The target is the molybdopterin synthase sulfur carrier subunit from Candidatus Marsarchaeota group 2.

Target sequence: MTRQVFVLRVKTKTLGWLRQNGANQEVVELDDRATLIKALRTVFNQSVLERIVRNGRISNQVIVLVNGVDANLIGGLDAELKDGDELTLIPVVHGG

Starting antibody Fv, with VH and VL each numbered sequentially: VH: EVQLVESGGGLVKPGGSLRLSCAASGFIFDDSYMHWVRQTPEKRLEWVATISELGGKTYFPDSVKGRFTISRDNAKNSLYLQMNSLRAEDTAVYYCARSTTILNNSYGEVETVWGQGTTVTVSS VL: DIVMTQTPLSLSVTPGQPASISCKSSQRLVRSNGGTYLNWYLQKPGQSPQLLIYYVSNRASGVPDRFSGSGSGTDFTLKISRVEAEDVGVYYCMQDVSRLLTFGGGTKVEIK

Predicted complex (target, then binder):
């Protein structure tokens, strides 16, 4: 049928202002060994992406989890993803 | 048109240092892993460094680890290789290379582009 | 490191005849996703290497269908069904299973 191509299917969950069109979950197909930054660029339009990613880093206004683990602990935006990974993006709410 | 142009090669004494540059054009630079691969006088190909899209991850074989550093400046579409403590066995043509999977509206193809190379000679 | 062994070291081929190049790896080249990360490159005289085949058997854009790749596990083959003058150069296999890339030693193909 087609070329042998290895893709990842990654599920995203978003809350608050991170939601697009009211949806809080999406499944996206990415190339093999795609990184977190490539996934975020695929899922989010530029205006939202600029609020998630600042100066090559995850903004301090967003928590990004990969399978429940803070992305900053596994390489940040350069973390490599695996098939079936779940990304959770949570706006940070400051007390006070 | 994808282009990679290496520069900075030359003659250097053992123990010396040299910095190679690679100017990239024709693709989205900060969306690609970049590599340095060298070709020895015996025509063997040897991988020497890899860097992730944003520079947060780097990889090296044991033969150059601790001596070579890879970096990128995405604002300038430029890739660099800093080579320190050079040895005669580092003599080679050094290529920068891009590898990626292109996904368009169908499942994609692997695309790999190499530059033309820059020659490094390490000799007494 | 994964050692990649190519045979033969050189081939001298009459135009229009087939050629076959073997690449053997010291370890299986399969990742957990089931993919086999074995590529073939051609370096024509005076040029840098160019991709011919990726993931064992997929031809890169613009590569003629006379080139085919096959194999599994540790044993891989590049075939040229009818060698043409433009096919002259050095062919390399390469693996990218673990981000620690290694190349075969190369096979020089010439026209006799």
């Amino acid at each position: 049928m087609t070329r042998q191509v290895f893709v990842l299917r990654v599920k995203t969950k978003t809350l608050g202002w991170l939601r697009q069109n009211g949806a809080n979950q999406e499944v996206v197909e990415l190339d093999d060994r795609a990184t977190l930054i490539k996934a975020l660029r695929t899922v989010f339009n530029q205006s939202v992406l600029e609020r998630i990613v600042r100066n090559g880093r995850i903004s301090n206004q967003v928590i990004v989890l990969v399978n429940g683990v803070d992305a900053n602990l596994i390489g940040g935006l350069d973390a490599e993803l695996k098939d079936g990974d779940e990304l959770t993006l949570i706006p940070v709410v400051h007390g006070g | 048109e994808v282009q990679l142009v290496e520069s900075g090669g030359g003659l250097v004494k053992p123990g010396g240092s040299l910095r190679l540059s690679c100017a990239a054009s024709g693709f989205i630079f900060d969306d690609s892993y970049m590599h340095w691969v060298r070709q020895t006088p015996e025509k063997r190909l040897e991988w020497v460094a890899t860097i992730s899209e944003l520079g947060g991850k780097t990889y090296f074989p044991d033969s150059v680890k601790g001596r070579f550093t890879i970096s990128r400046d995405n604002a300038k579409n430029s890739l660099y290789l800093q080579m320190n403590s050079l040895r005669a066995e580092d003599t080679a043509v050094y290529y920068c290379a891009r590898s990626t999977t292109i996904l368009n509206n169908s499942y994609g193809e692997v695309e790999t582009v190499w530059g033309q190379g820059t020659t490094v000679t390490v000799s007494s | 490191d994964i050692v990649m062994t190519q045979t033969p070291l050189s081939l001298s081929v009459t135009p229009g005849q087939p050629a076959s190049i073997s690449c053997k790896s010291s370890q299986r080249l399969v990742r957990s996703n089931g993919g086999t990360y074995l590529n073939w490159y051609l370096q024509k005289p005076g040029q840098s290497p160019q991709l011919l085949i990726y993931y064992v058997s997929n031809r890169a854009s613009g590569v003629p269908d006379r080139f085919s790749g096959s194999g599994s596990g540790t044993d891989f083959t590049l075939k040229i069904s009818r060698v043409e003058a433009e096919d002259v150069g050095v062919y390399y296999c390469m693996q990218d299973v673990s981000r620690l890339l290694t190349f075969g030693g190369g096979t020089k193909v010439e026209i006799k």

Every structure here is modeled, and every verdict on binding is a prediction drawn from the modeled interface, not a measurement.

With the starting design as the baseline, what does VH L54F do?

Prediction: The variant is a better predicted binder. The leucine in CDR-H2 rests against target I37 and L77, while its backbone hydrogen-bonds to target D78. Phenylalanine keeps all of this and also lies against target G56 and D78. The larger ring probably covers this partly hydrophobic patch more fully, outweighing the contacts lost between VH K57 and target D78 and between VH Y107 and target V5. VH L54F joins the baseline.

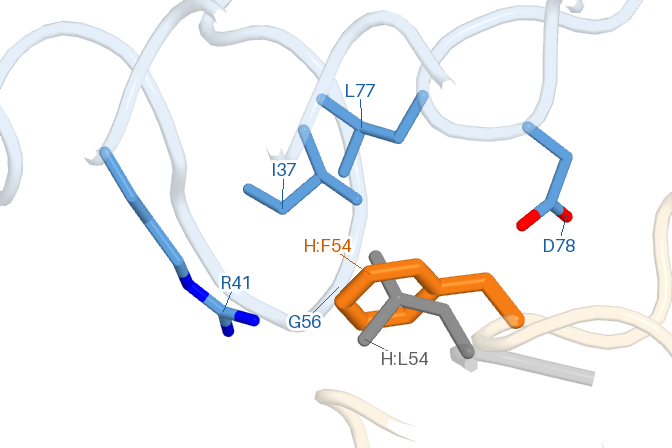
VH L54F, with the old side chain in gray, the new one in orange, and target I37, R41, G56, L77 and D78 in blue. Here and below, any dashes link polar atoms that lie close in one sampled model; the description keeps to bonds found in a majority of the models.

How does VL R99A compare with the baseline?

Prediction: It comes out far behind in the prediction and is dropped. The CDR-L3 arginine forms a salt bridge with target E80 and lies against target R33, despite their shared positive charge. Alanine holds on to neither. Elsewhere, VH L103 gains contact with target R33 and VH T101 leaves target D31. Relieving the charge repulsion seems to be worth much less than the arginine's contacts.

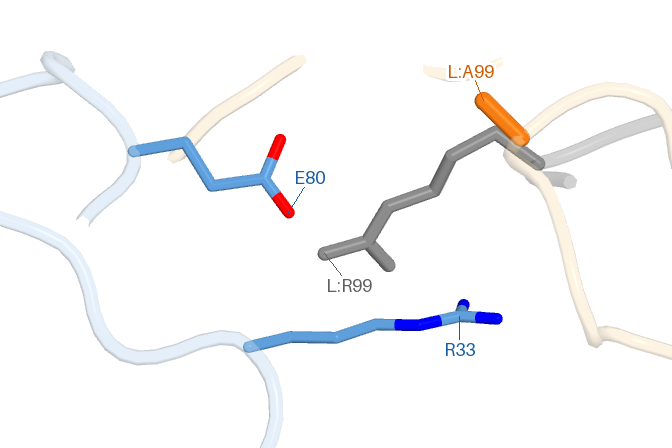
VL R99A beside target R33 and E80.

What happens with VH G56A?

Prediction: This substitution is predicted to boost binding. The CDR-H2 glycine offers only a backbone hydrogen bond to target D78. Alanine preserves that bond and settles against target G75 and D78, suggesting that its methyl group fills a small gap without disturbing the loop. The baseline now carries VH L54F + VH G56A.

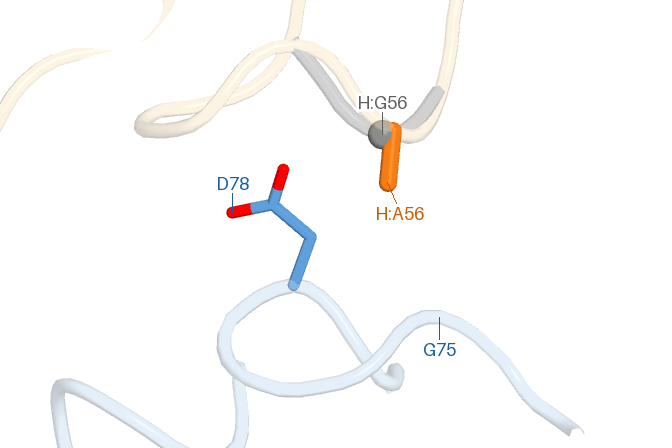
VH G56A beside target G75 and D78.

Does VL L101Y make a difference?

Prediction: Predicted binding is about the same, and the baseline stands. The CDR-L3 leucine has no lasting contact with the target, and tyrosine only grazes target R33. VH K57 gains contact with target E80 while VL Y37 loses contact with target R33, which may be an even trade.

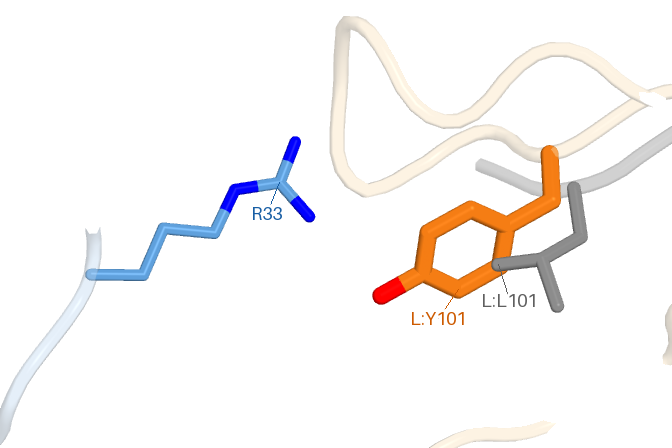
VL L101Y near target R33.

How does VH G108P fare?

Prediction: It comes out level in the prediction, so the baseline is unchanged. Proline restricts a backbone that glycine leaves flexible, but neither residue at this CDR-H3 position engages the target consistently here.

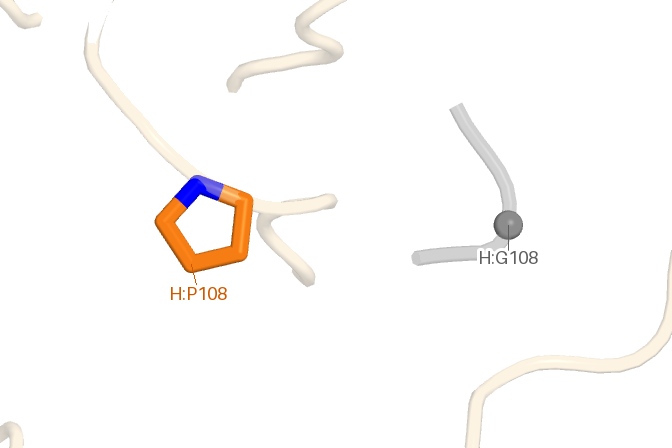
VH G108P, with the old binder laid onto the new pose and no target residue close enough to draw.

What follows from VH F54H + VL Y37D?

Prediction: The variant is a much poorer predicted binder and is set aside. Histidine keeps the phenylalanine's contacts and adds a hydrogen bond to target D78, but puts a more polar ring beside target I37 and L77. In CDR-L1, the tyrosine hydrogen-bonds to target D32 and leans on target R33. Aspartate loses that bond, only brushes R33, and may be repelled by the acidic D32. VH D30 also loses its backbone bond to target R41. Either substitution, or both, could be responsible.

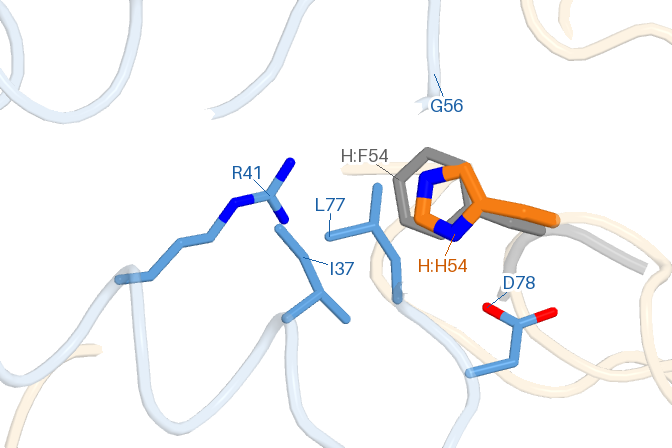
VH F54H among target I37, R41, G56, L77 and D78.

What is the effect of VL T36L?

Prediction: Modeled binding hardly changes, and threonine stays. This CDR-L1 residue skims target Q4 and F6, and leucine skims only F6. Although VH K57 gains contact with target E80, the substituted side chain seems too peripheral to matter much.

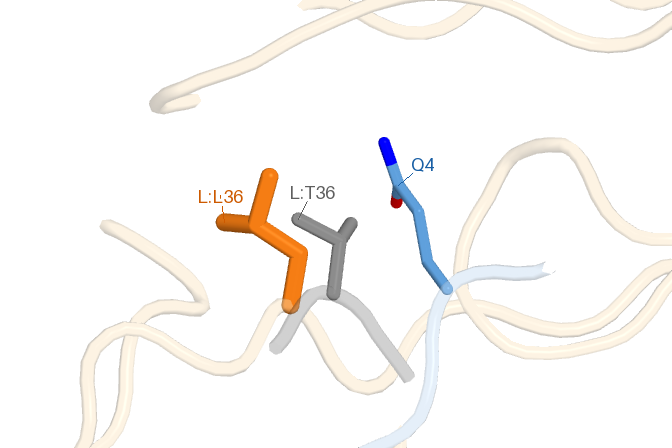
VL T36L near target Q4.

Where does VL G35I + VL V97I land?

Prediction: The pair comes out behind in the prediction and is not kept. In CDR-L1, VL I35 replaces glycine's faint touch on target Q4 and F6 with firmer contact against target F6 and D32. In CDR-L3, however, VL I97 loses the backbone hydrogen bond that valine makes to target R33. The backbone bond from VH D31 to target K38 also goes, as does the contact of VH T101 with target D31. The added bulk may shift the fit, though the two effects cannot be separated.

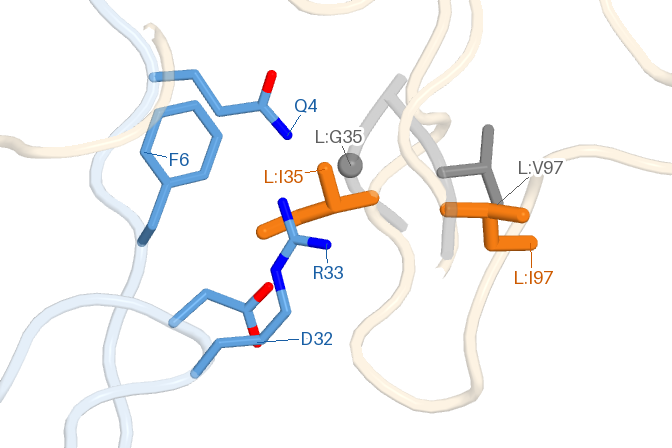
VL G35I + VL V97I with target Q4, F6, D32 and R33.

What about VL G35T?

Prediction: It is predicted to diminish binding, so glycine remains. Threonine adds only a glancing contact with target V5 to those with Q4 and F6. Meanwhile, VH Y33 no longer rests on target T35, nor VL Y55 on target F6. A branched side chain here may unsettle more useful contacts elsewhere.

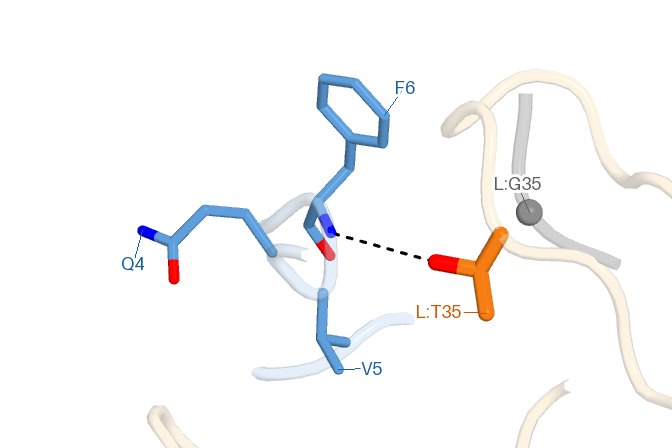
VL G35T near target Q4, V5 and F6.

How does the design respond to VL R99P?

Prediction: It becomes a far poorer predicted binder, and the baseline keeps arginine. Proline cannot form the salt bridge to target E80 and scarcely reaches target R33. VH Y33 also loses its hydrogen bond to E80. New contacts, including a salt bridge from VL R31 to target E80 and a hydrogen bond from VL Y55 to target D32, apparently fail to compensate.

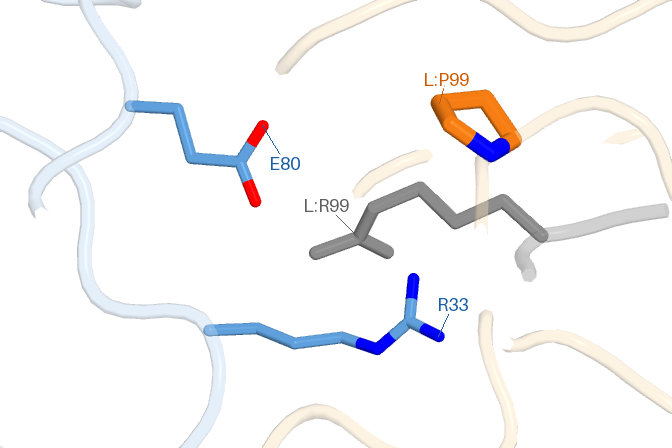
VL R99P beside target R33 and E80.

What does VH S52A + VL G35I do?

Prediction: The variant is a poorer predicted binder and is dropped. In CDR-H2, alanine still sits against target D78 but lacks the hydroxyl with which serine hydrogen-bonds to it. VL I35 meets target F6 more closely than glycine does, while VL Y55 loses its contact with that ring. Both changes are plausible costs, and neither is tested alone.

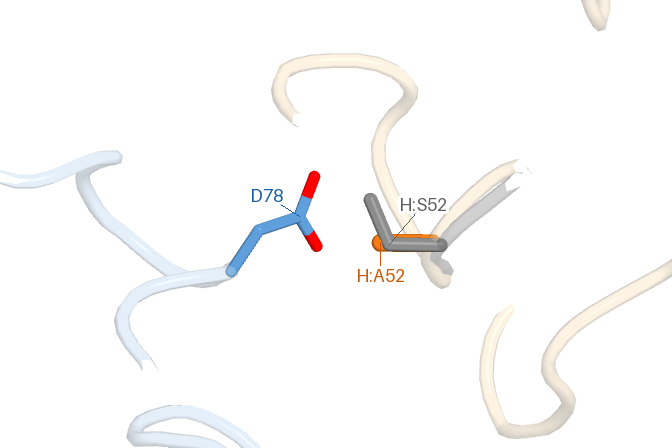
VH S52A beside target D78.

How does VL R99W fare?

Prediction: It is a comparable predicted binder, and the baseline stands. Tryptophan lies against target R33 without a like charge, and a hydrogen bond to target E80 replaces the salt bridge. Set beside alanine and proline, this suggests that the position needs reach and a hydrogen-bond donor more than a positive charge.

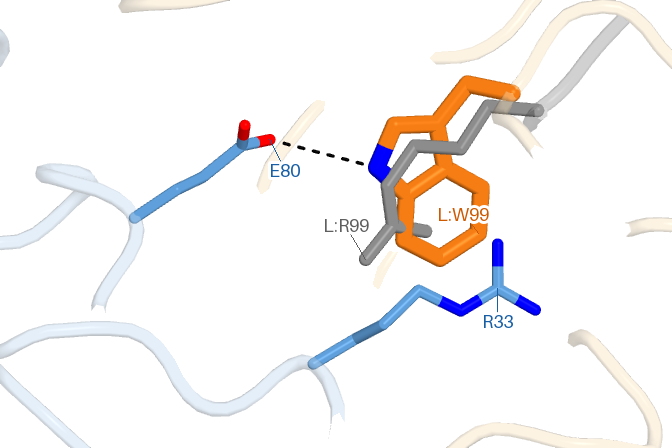
VL R99W beside target R33 and E80.

Does VL Y55F change anything?

Prediction: Predicted binding holds steady, and tyrosine is retained. Both rings at this CDR-L2 position rest against target F6, so the tyrosine's hydroxyl appears to contribute little.

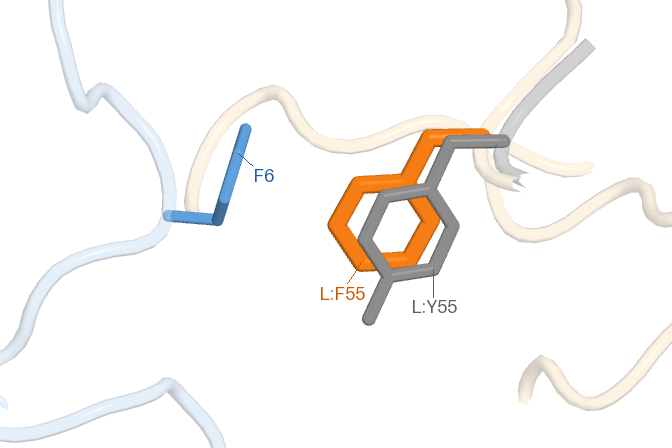
VL Y55F beside target F6.

What happens with VL R99S?

Prediction: The substitution is predicted to diminish binding sharply and is discarded. Serine loses both the salt bridge to target E80 and the contact with target R33. It can donate a hydrogen bond, but is presumably too short to deliver one here.

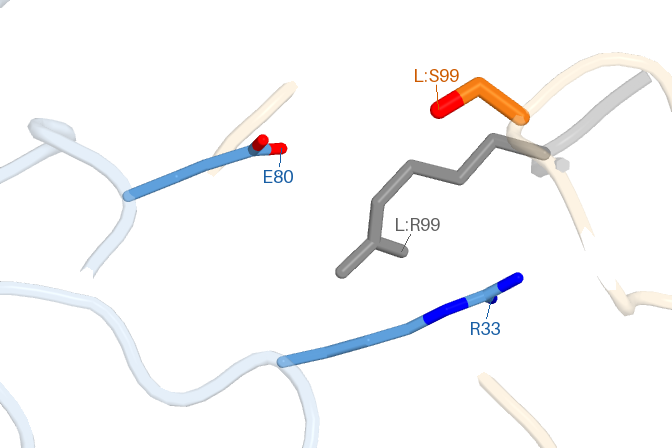
VL R99S with target R33 and E80.

Where does VH G108P + VL L101Y land?

Prediction: The pair comes out ahead in the prediction. Neither original residue has a stable target contact. Now VH P108 nestles against target R3 and F6, while VL Y101 lightly touches target R33. VH L103 gains contacts with target V7 and E29, and VH K57 with target E80. In exchange, VH D31 loses its backbone bond to target K38, and VL R99 no longer leans on target R33. Since each substitution is neutral alone, the gain appears to need both, perhaps because together they seat CDR-H3 more snugly. Both enter the baseline.

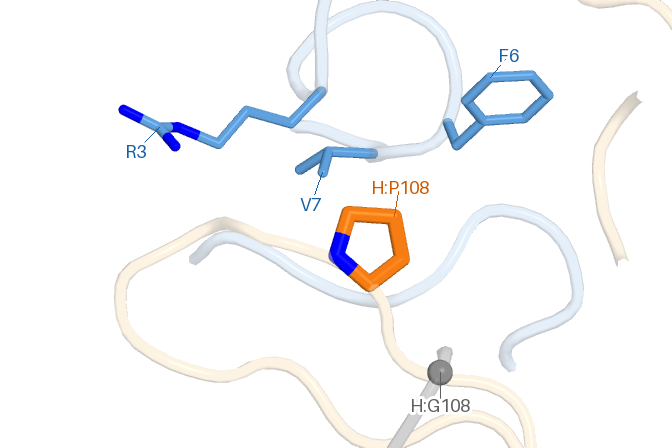
VH G108P with target R3, F6 and V7, the old binder laid onto the new pose.

What is the effect of VH D30S + VH S106P?

Prediction: This variant falls far behind in the prediction and is not kept. In CDR-H1, serine gives up aspartate's salt bridge and backbone hydrogen bond to target R41. In CDR-H3, proline removes serine's hydrogen bond to target E29. Its neighbors VH Y107 and P108 lose contact with target R3 and F6, respectively, hinting at a reshaped loop. How the cost divides between the substitutions is unknown.

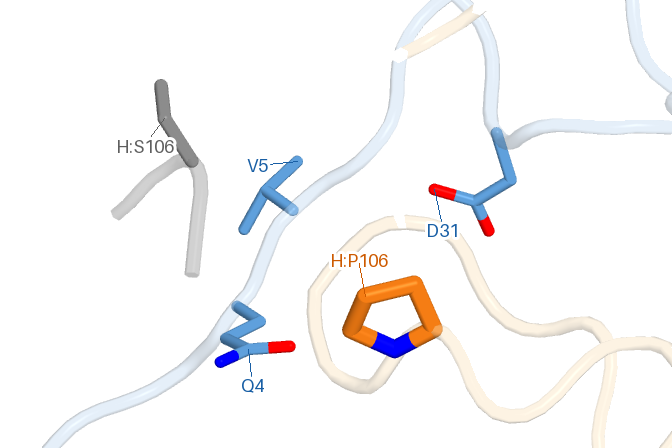
VH S106P with target Q4, V5 and D31, the old binder laid onto the new pose.

How does VH S106Y + VL Y55V compare?

Prediction: It is a poorer predicted binder, and the baseline stands. VH Y106 loses serine's bond to target E29 and finds no steady partner, while VH L103 comes away from target V7, E29 and L30. VL V55 still meets target F6, as the tyrosine does, and VH D31 gains a salt bridge to target K38. The CDR-H3 losses could explain the result, but the smaller side chain at VL 55 may also contribute.

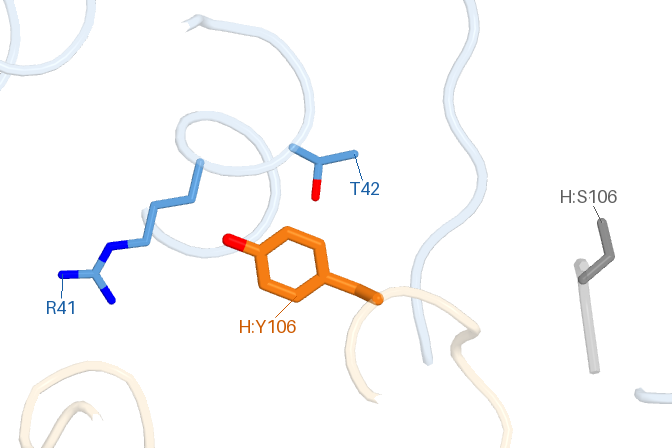
VH S106Y with target R41 and T42, the old binder laid onto the new pose.

The best design overall carries VH L54F + VH G56A + VH G108P + VL L101Y. It is a far better predicted binder than the start, and its interface is modeled with confidence.

Final sequence: VH: EVQLVESGGGLVKPGGSLRLSCAASGFIFDDSYMHWVRQTPEKRLEWVATISEFGAKTYFPDSVKGRFTISRDNAKNSLYLQMNSLRAEDTAVYYCARSTTILNNSYPEVETVWGQGTTVTVSS VL: DIVMTQTPLSLSVTPGQPASISCKSSQRLVRSNGGTYLNWYLQKPGQSPQLLIYYVSNRASGVPDRFSGSGSGTDFTLKISRVEAEDVGVYYCMQDVSRLYTFGGGTKVEIK

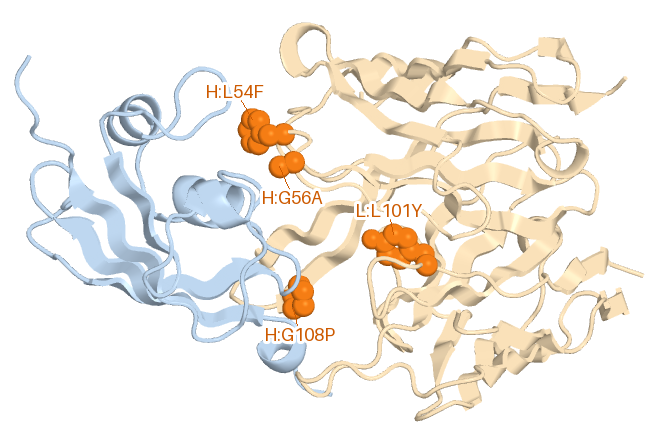
The final complex, with the target in pale blue, the binder in pale orange, and side chains that differ from the start as orange spheres.

Against this target, the predictions favor a close-fitting CDR-H2: phenylalanine at VH 54 against target I37 and L77, alanine at VH 56 against target G75, and hydrogen bonds to target D78 from VH S52 and the loop backbone. At VL 99 they favor a large hydrogen-bond donor, arginine or tryptophan, that reaches target E80. Proline at VH 108 helps when paired with tyrosine at VL 101, with the hydrophobic VH L103 lying along target V7 and E29. Either tyrosine or phenylalanine serves at VL 55 against target F6.

Less directly, the paired variants support keeping an acid at VH 30 for target R41, serine at VH 106 for target E29, and tyrosine at VL 37 for target D32. The predictions argue against small residues or proline at VL 99, branched side chains in place of VL G35, and substitutions that give up these polar contacts.